The target is the NlpE C-terminal OB domain-containing protein from Cytophagales.

Target sequence: MNKLFYALLLIGLFSACHEREIHCDEGEGQRFEVKNQEGWVFFDDRFDTYVVRHHVEGTIDSFRTYIICNVTNELKDEEQSILFSGEAQPLKKKHQPSMLIAGEEFFVISLREVMLAPHEQQI

Starting minibinder: NEVEELEAELARIYRRLMRALAIARALEAKGELSPELREEVKQLWKAYFKQLVKVLRAERAQQ

Co-folded model of the target and the binder:
């Protein structure tokens, strides 16, 4: 129940929560492959760079936030839904900010492939 | 002002999202959550995050 209330309450506070640039070596633990997942790209002030947010399949309120360490010009068109693939790793705990949403998980990703999501293009 | 208008719209989307989530959670607990409602919740999340980014961007532009 409380997961969603923190997102609205934190809007004003995030304008002051700037973090340093995140590099591809800021992850820890097991690397894993992400294949053809849908996500939503935006600039995240918590990390001072671009992220892709993925809504975990089969859930109604679980999200993974992948900090993109190899941003390209294609991704600078913010607010777009994409299909993405790449190699990811959990973000080092020391770099994890306050969650926007209860249950938000943080990763670093090196994107290999990015495409516009089909349904975003139709709308 | 522009920020206030964007925040008001964010609040409207948030309320719609919270209502849809409450219904979806209740139905999921009973094994009755339809694919259609699941998709509606997903689209409301997208709308919410789109609007949140607009608010944050407008706040940066003020400062």
């Amino acid at each position: 129940m409380n997961k969603l209330f923190y997102a609205l309450l934190l809007i004003g506070l995030f304008s002051a929560c700037h973090e340093r640039e995140i590099h591809c070596d800021e992850g820890e633990g097991q690397r894993f492959e992400v294949k053809n997942q849908e996500g939503w790209v935006f600039f995240d002030d918590r990390f001072d760079t671009y992220v892709v947010r993925h809504h975990v399949e089969g859930t109604i309120d679980s999200f993974r936030t992948y900090i993109i360490c190899n941003v390209t010009n294609e991704l600078k068109d913010e607010e777009q839904s994409i299909l993405f693939s790449g190699e990811a790793q959990p973000l080092k705990k020391k770099h994890q900010p306050s969650m926007l949403i209860a249950g938000e998980e943080f990763f670093v990703i090196s994107l290999r492939e990015v495409m516009l999501a089909p349904h975003e293009q139709q709308i | 002002n522009e920020v206030e208008e964007l925040e008001a719209e964010l609040a409207r989307i948030y309320r719609r999202l919270m209502r849809a989530l409450a219904i979806a959670r209740a139905l999921e607990a009973k094994g009755e959550l339809s694919p259609e409602l699941r998709e509606e919740v997903k689209q409301l999340w997208k709308a919410y995050f789109k609007q949140l980014v607009k608010v944050l961007r407008a706040e940066r532009a003020q400062q």

Every structure and change in binding described here was predicted by computation, not measured.

## Step 1

The binder mutations were L to M at position 21, F to I at 49 and R to N at 60. L21 had rested against target I60 and D61, F49 against target W40, R53, F63 and I101, and R60 had paired with target D45.

Computed binding went down, so the starting design remained the baseline. The variant could not be placed reliably, leaving the cause open.

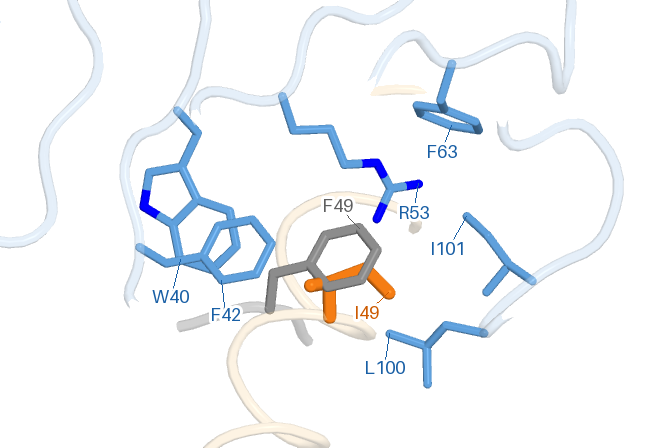
F to I at position 49 near target W40, F42 and F63, with the old side chain gray, the new one orange and target residues blue. These views use one predicted model apiece and draw its polar contacts as dashes; a bond that most other predictions lack is treated as absent in the text.

## Step 2

A to L at position 24 came with R to M at 38. A24, on helix 1, had grazed target I60, while R38, on helix 2, had hydrogen-bonded to the backbone of target G58.

This was a poorer predicted binder, with no dependable structure, and was dropped. Methionine's side chain cannot donate that hydrogen bond, which may have mattered.

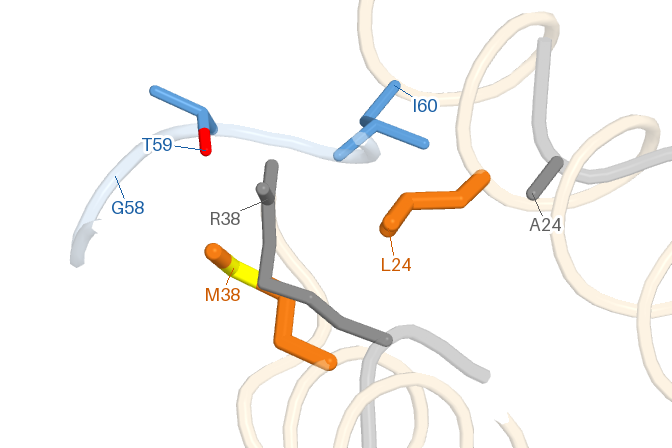
R to M at position 38 and A to L at 24, near target G58, T59 and I60.

## Step 3

The mutations were A to F at position 24, E to Q at 28, K to R at 42 and F to G at 49. A24 and E28 had brushed target I60, K42 had contacted target E38 and H55, and F49 had met the target's aromatic W40 and F63.

Predicted binding was weaker, and the baseline stood. The arrangement was uncertain, but glycine removes the ring and tends to loosen a helix, both plausible costs.

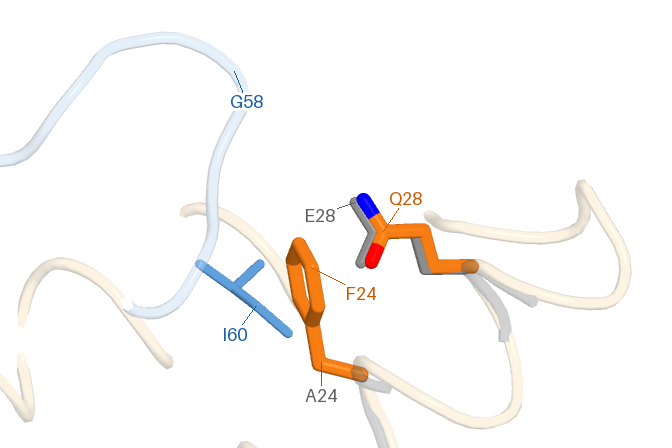
E to Q at position 28 and A to F at 24, overlaid on the baseline pose near target G58 and I60.

## Step 4

This step combined E to D at position 28, R to L at 57 and E to F at 59. Only R57 had firm partners, forming salt bridges with target E78 and E79.

The set was predicted to destabilize the complex and was not kept. No trustworthy pose emerged, though leucine would seem a poor match for two carboxylates.

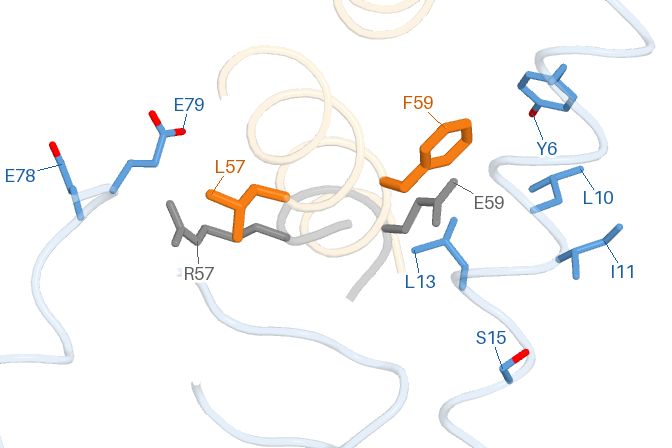
R to L at position 57 and E to F at 59, with target residues including L10, I11, E78 and E79.

## Step 5

Helix 2 received Y to F at position 48 and L to Q at 56. Neither original residue had consistently touched the target.

The variant was predicted to bind far more tightly and became the baseline. Q56 lay against target D45, while F48 still lacked a steady partner. The binder shifted, bringing K42 and W45 onto target W40, and F49 traded target I101 for F42. A polar amide probably suits D45 better than leucine, although neither mutation was tested alone.

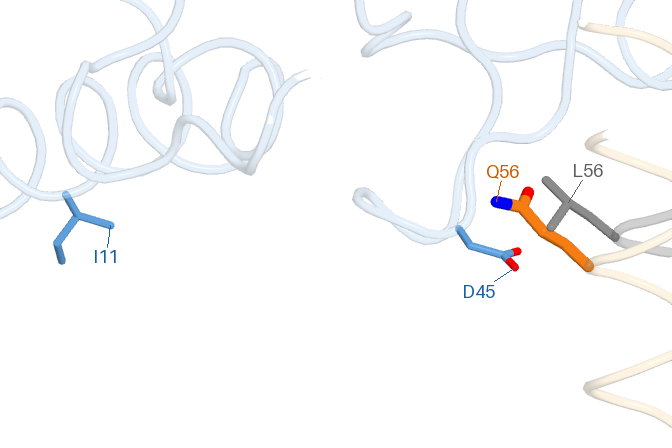
L to Q at position 56, with target I11 and D45.

## Step 6

Next came V to L at position 41, K to M at 42 and Q to L at 56. V41 had skimmed target I60, K42 had paired with target E38 and leaned on W40 and H55, and Q56 had met target D45.

Computed binding fell sharply, leaving the baseline unchanged. In a shifted pose, L41 and M42 both reached target I60, but L56 scarcely met target D45. The added nonpolar packing apparently could not replace the lost contacts.

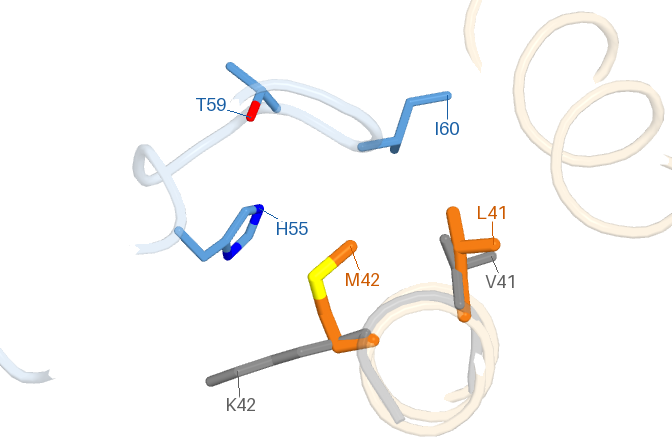
K to M at position 42 and V to L at 41 near target H55, T59 and I60, with the old binder overlaid on the new pose.

## Step 7

R to M at position 25 accompanied R to Q at 38 and F to Q at 49. R25 had formed a salt bridge with target D61, R38 had brushed the target's G58–I60 loop, and F49 had nestled among target W40, F42, R53 and F63.

Predicted binding was much weaker, and the mutations were discarded. Without a reliable structure, losing the charge pair and the ring is only a likely explanation.

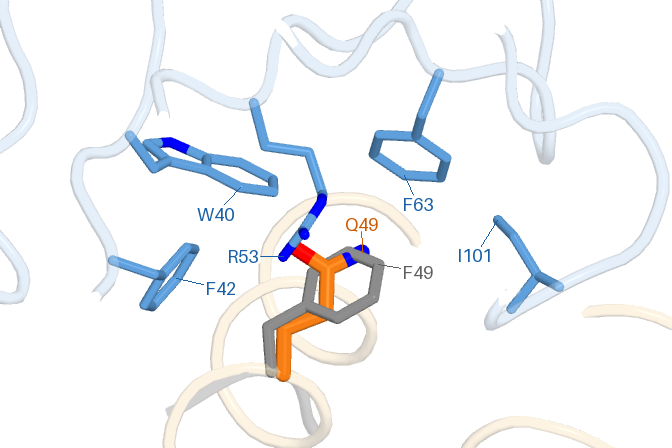
F to Q at position 49, overlaid on the baseline pose near target W40, F42, R53 and F63.

## Step 8

The mutations were K to D at position 46, F to Y at 49, L to Y at 52 and R to K at 57. K46 had contacted target W40, S81 and E120, and F49 the target's aromatic patch. L52 had touched target L100, and R57 had paired with target E78.

Together they were predicted to stabilize the complex, giving a new baseline. As the pose shifted, D46 and K57 formed salt bridges with target R53 and E79, respectively. Both tyrosines lay against target F42 and L100, and Y52 hydrogen-bonded to target D44. Matched charges around broader aromatic packing may explain the joint gain.

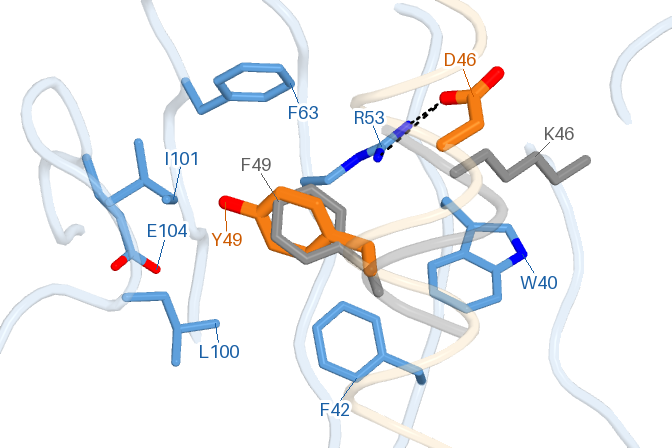
F to Y at position 49 and K to D at 46, near target W40, F42, R53 and L100.

## Step 9

L to M at position 33, in the binder's loop, joined D to A at 46 and Y to M at 49. L33 had grazed target I60, D46 had paired with target R53, and Y49 had touched target W40, F42, R53 and L100.

The result, a far poorer predicted binder, was set aside. The binder moved, A46 made no salt bridge, and M49 retained only target F42. Either loss could have been costly.

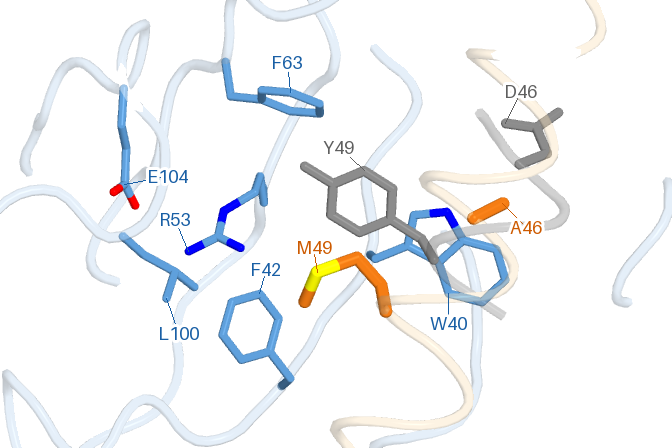
Y to M at position 49 and D to A at 46, near target W40, F42 and R53.

## Step 10

This step tried A to L at position 24, E to M at 28 and Y to F at 52. A24 and E28 had lightly touched target I60, while Y52 had engaged target F42, L100 and D44.

Computed binding dropped steeply, and the baseline held. M28 settled on target I60, but F52 now met target R46 and I101, and Y49 lost target F42 and L100. The hydroxyl's bond to target D44 may have positioned the ring, though that mutation was not isolated.

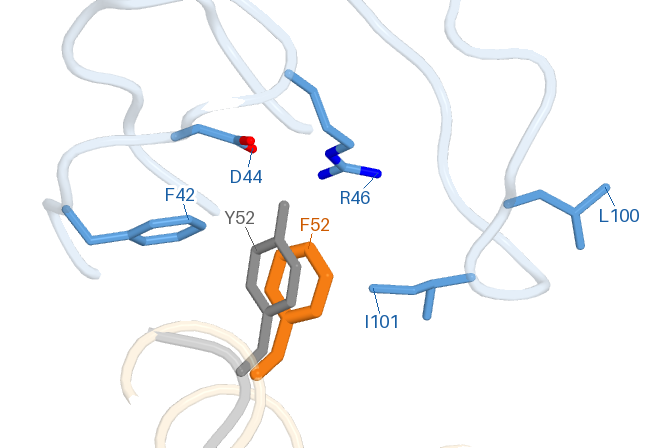
Y to F at position 52, near target F42, D44, R46 and I101.

## Step 11

Helix 2 took K to Y at position 42, W to T at 45 and K to A at 50. K42 had only brushed target H55, and K50 had rested on target W40. W45 had touched target D61, F63 and I101 and hydrogen-bonded to the backbone of target I60.

Predicted binding was stronger, and all three entered the baseline. Y42 lay against target H55 and bonded to the backbone of target T59. T45 kept target F63, while binder L17 and Y49 gained target I101. These new contacts may have outweighed those lost with the tryptophan.

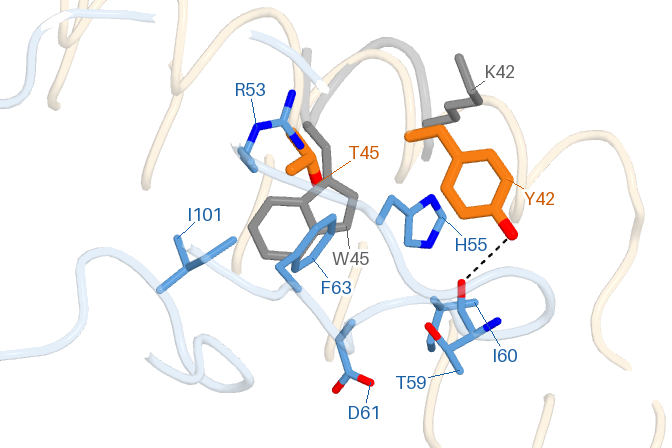
W to T at position 45 and K to Y at 42, near target H55, T59, I60 and F63.

## Step 12

The mutations were L to Q at position 33, V to I at 53 and K to I at 54. Only V53 had been closely engaged, with target W40, F42 and E79.

The variant was predicted to bind much more weakly and was dropped. I53 lost target W40, while Q33 and I54 had no steady partners. Position 53 may have little spare room, but contacts were also gained elsewhere, and the size of the decline is unexplained.

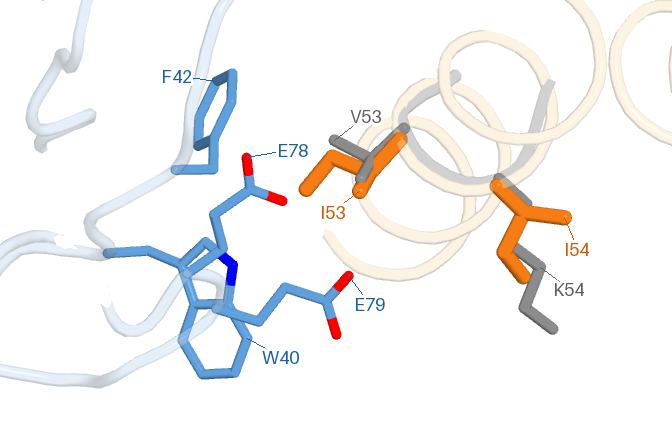
V to I at position 53 and K to I at 54 near target W40, F42 and E79, with the old binder overlaid on the new pose.

## Step 13

Three glutamates changed: E to R at position 5, E to D at 28 and E to R at 59. E5 had no regular partner, E28 had skimmed target G58 and I60, and E59 had sat near the like-charged target D45.

Computed binding was essentially unchanged, and the baseline stayed. None of the replacements held a target contact, suggesting that these positions contributed little.

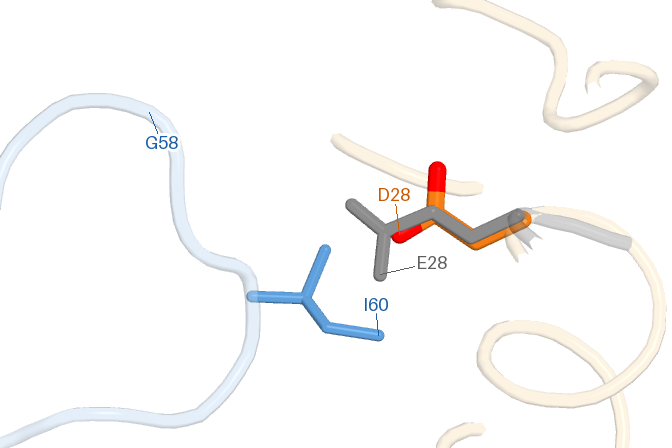
E to D at position 28, near target G58 and I60.

## Step 14

D to Q at position 46 came with Y to F at 49 and K to N at 57. D46 and K57 had paired with target R53 and E79, and Y49 had spanned target W40, F42, R53, L100 and I101.

The combination was predicted to destabilize the complex greatly and was rejected. Q46 hydrogen-bonded to target R53, N57 hardly reached target E79, and F49 lost target F42. Binder Y42 also lost its backbone bond. Neutral amides were probably poor substitutes for the two charges.

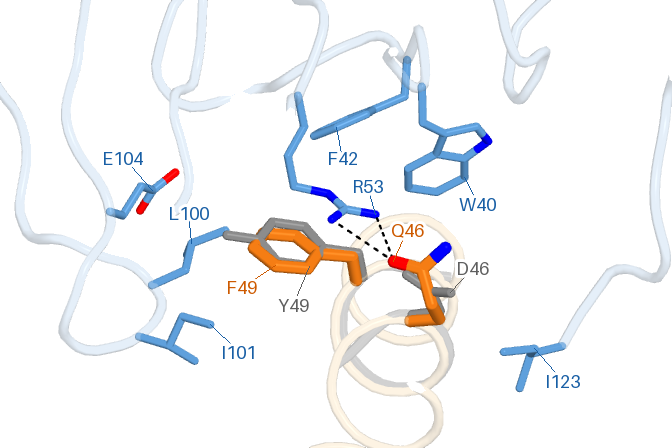
Y to F at position 49 and D to Q at 46, near target W40, F42 and R53.

## Step 15

This step made F to L at position 48, Y to T at 49, A to L at 50 and Y to F at 52. Between them, the three rings had covered target W40, F42, L100 and I101, while A50 had grazed target W40.

Predicted binding weakened greatly, so none was retained. The binder had no dependable placement; removing two rings and the hydroxyl at 52 plausibly undermined its central packing.

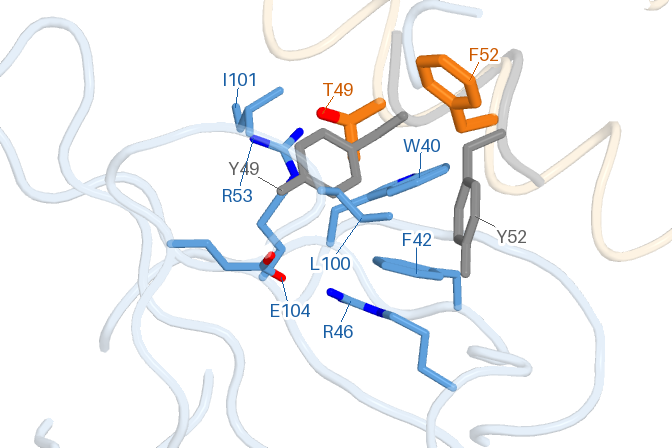
Y to T at position 49 and Y to F at 52, overlaid on the baseline pose near target W40, F42 and L100.

## Step 16

The mutations were A to L at position 24, T to I at 45, D to E at 46 and Q to H at 56. A24 had brushed target I60, T45 had touched target F63, and D46 had paired with target R53. Q56 had hydrogen-bonded to the backbone of target F43 and D45.

This far poorer predicted binder was discarded. Its structure was too uncertain to show why, though even similar side chains can miss the geometry that polar contacts require.

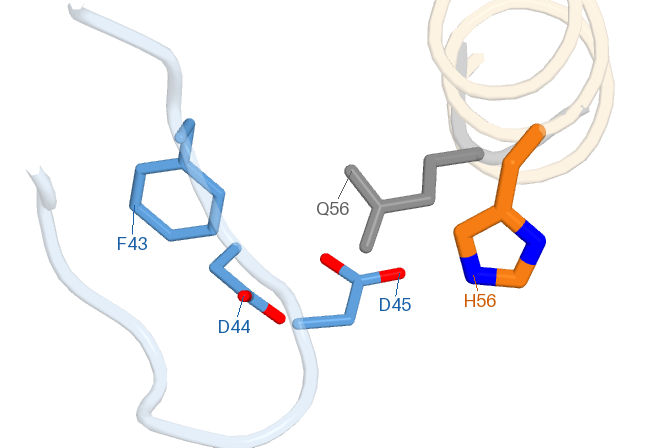
Q to H at position 56, overlaid on the baseline pose near target F43, D44 and D45.

## Step 17

Y to F at position 49 was combined with A to V at 50 and Q to A at 62. Y49 had occupied the patch around target W40 and F42, A50 had just reached that tryptophan, and Q62 had no lasting contact.

Predicted binding stayed about level, and the baseline was kept. F49 retained every partner except target F42, and V50 leaned on target W40. The hydroxyl at 49 thus seemed dispensable, pointing to the lost charges in step 14.

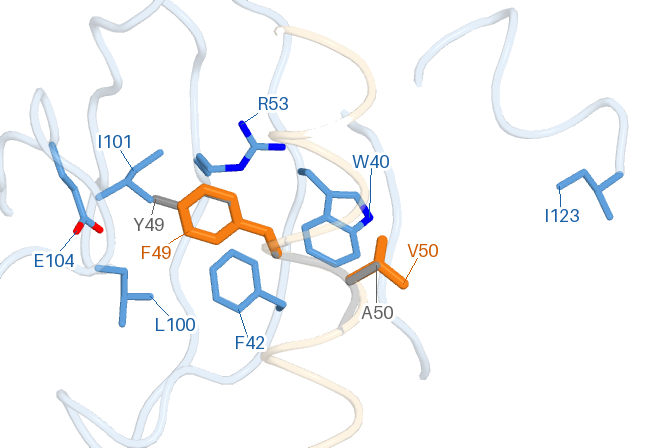
Y to F at position 49 and A to V at 50, near target W40, F42 and R53.

## Step 18

Y to W at position 42 was paired with V to F at 53. Y42 had engaged target H55 and T59, and V53 target W40, F42 and E79.

Computed binding went down markedly, and neither was adopted. W42 preserved the tyrosine's contacts, but the binder shifted, F53 met target F42, D44 and D45, and Y52 lost target F42 and D44. The bulkier residue at 53 probably displaced its neighbor.

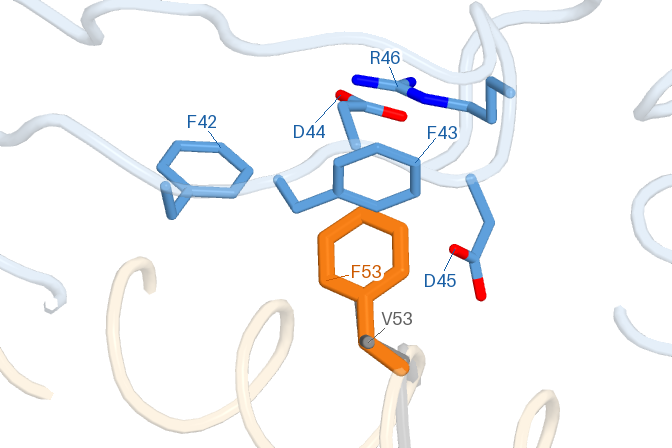
V to F at position 53 near target F42, D44 and D45, with the old binder overlaid on the new pose.

## What the predictions favor

The best design was the baseline from step 11, which also carried the mutations of steps 5 and 8. It was predicted to bind far more tightly than the start.

Final sequence: NEVEELEAELARIYRRLMRALAIARALEAKGELSPELREEVYQLTDAFYAQYVKVQKAERAQQ

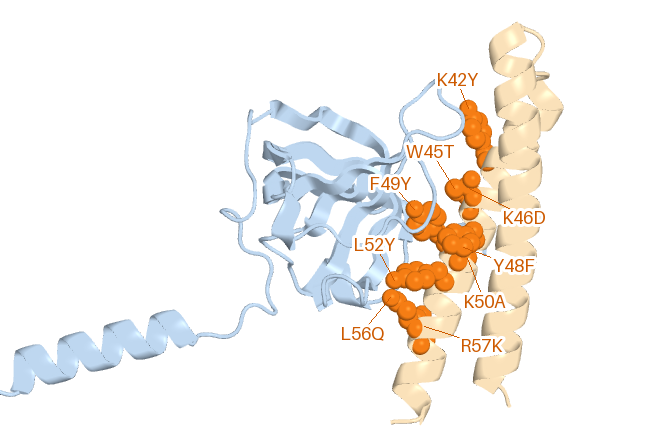
The final complex, with the target pale blue, the binder pale orange and side chains that differ from the start as orange spheres.

Helix 2 carried most of the interface, helped from helix 1 by Y14 and L17 on target I101 and R25 on target D61. Because mutations came in groups, individual preferences remain inferences.

The predictions favor aromatic residues at binder positions 48, 49 and 52, covering target W40, F42, L100 and I101. Either tyrosine or phenylalanine appears acceptable at 49, whereas 52 favors tyrosine, which can bond to target D44. Around this center, they favor aspartate at 46 facing target R53, positive charges at 57 and 60 facing target E79 and D45, and tyrosine at 42 and glutamine at 56 for hydrogen bonds to the target's backbone. Compact threonine suffices at 45, and valine suits 53. They argue against removing the ring at 49, neutralizing the salt bridges, enlarging 53, or trading polar contacts for extra nonpolar packing on target I60.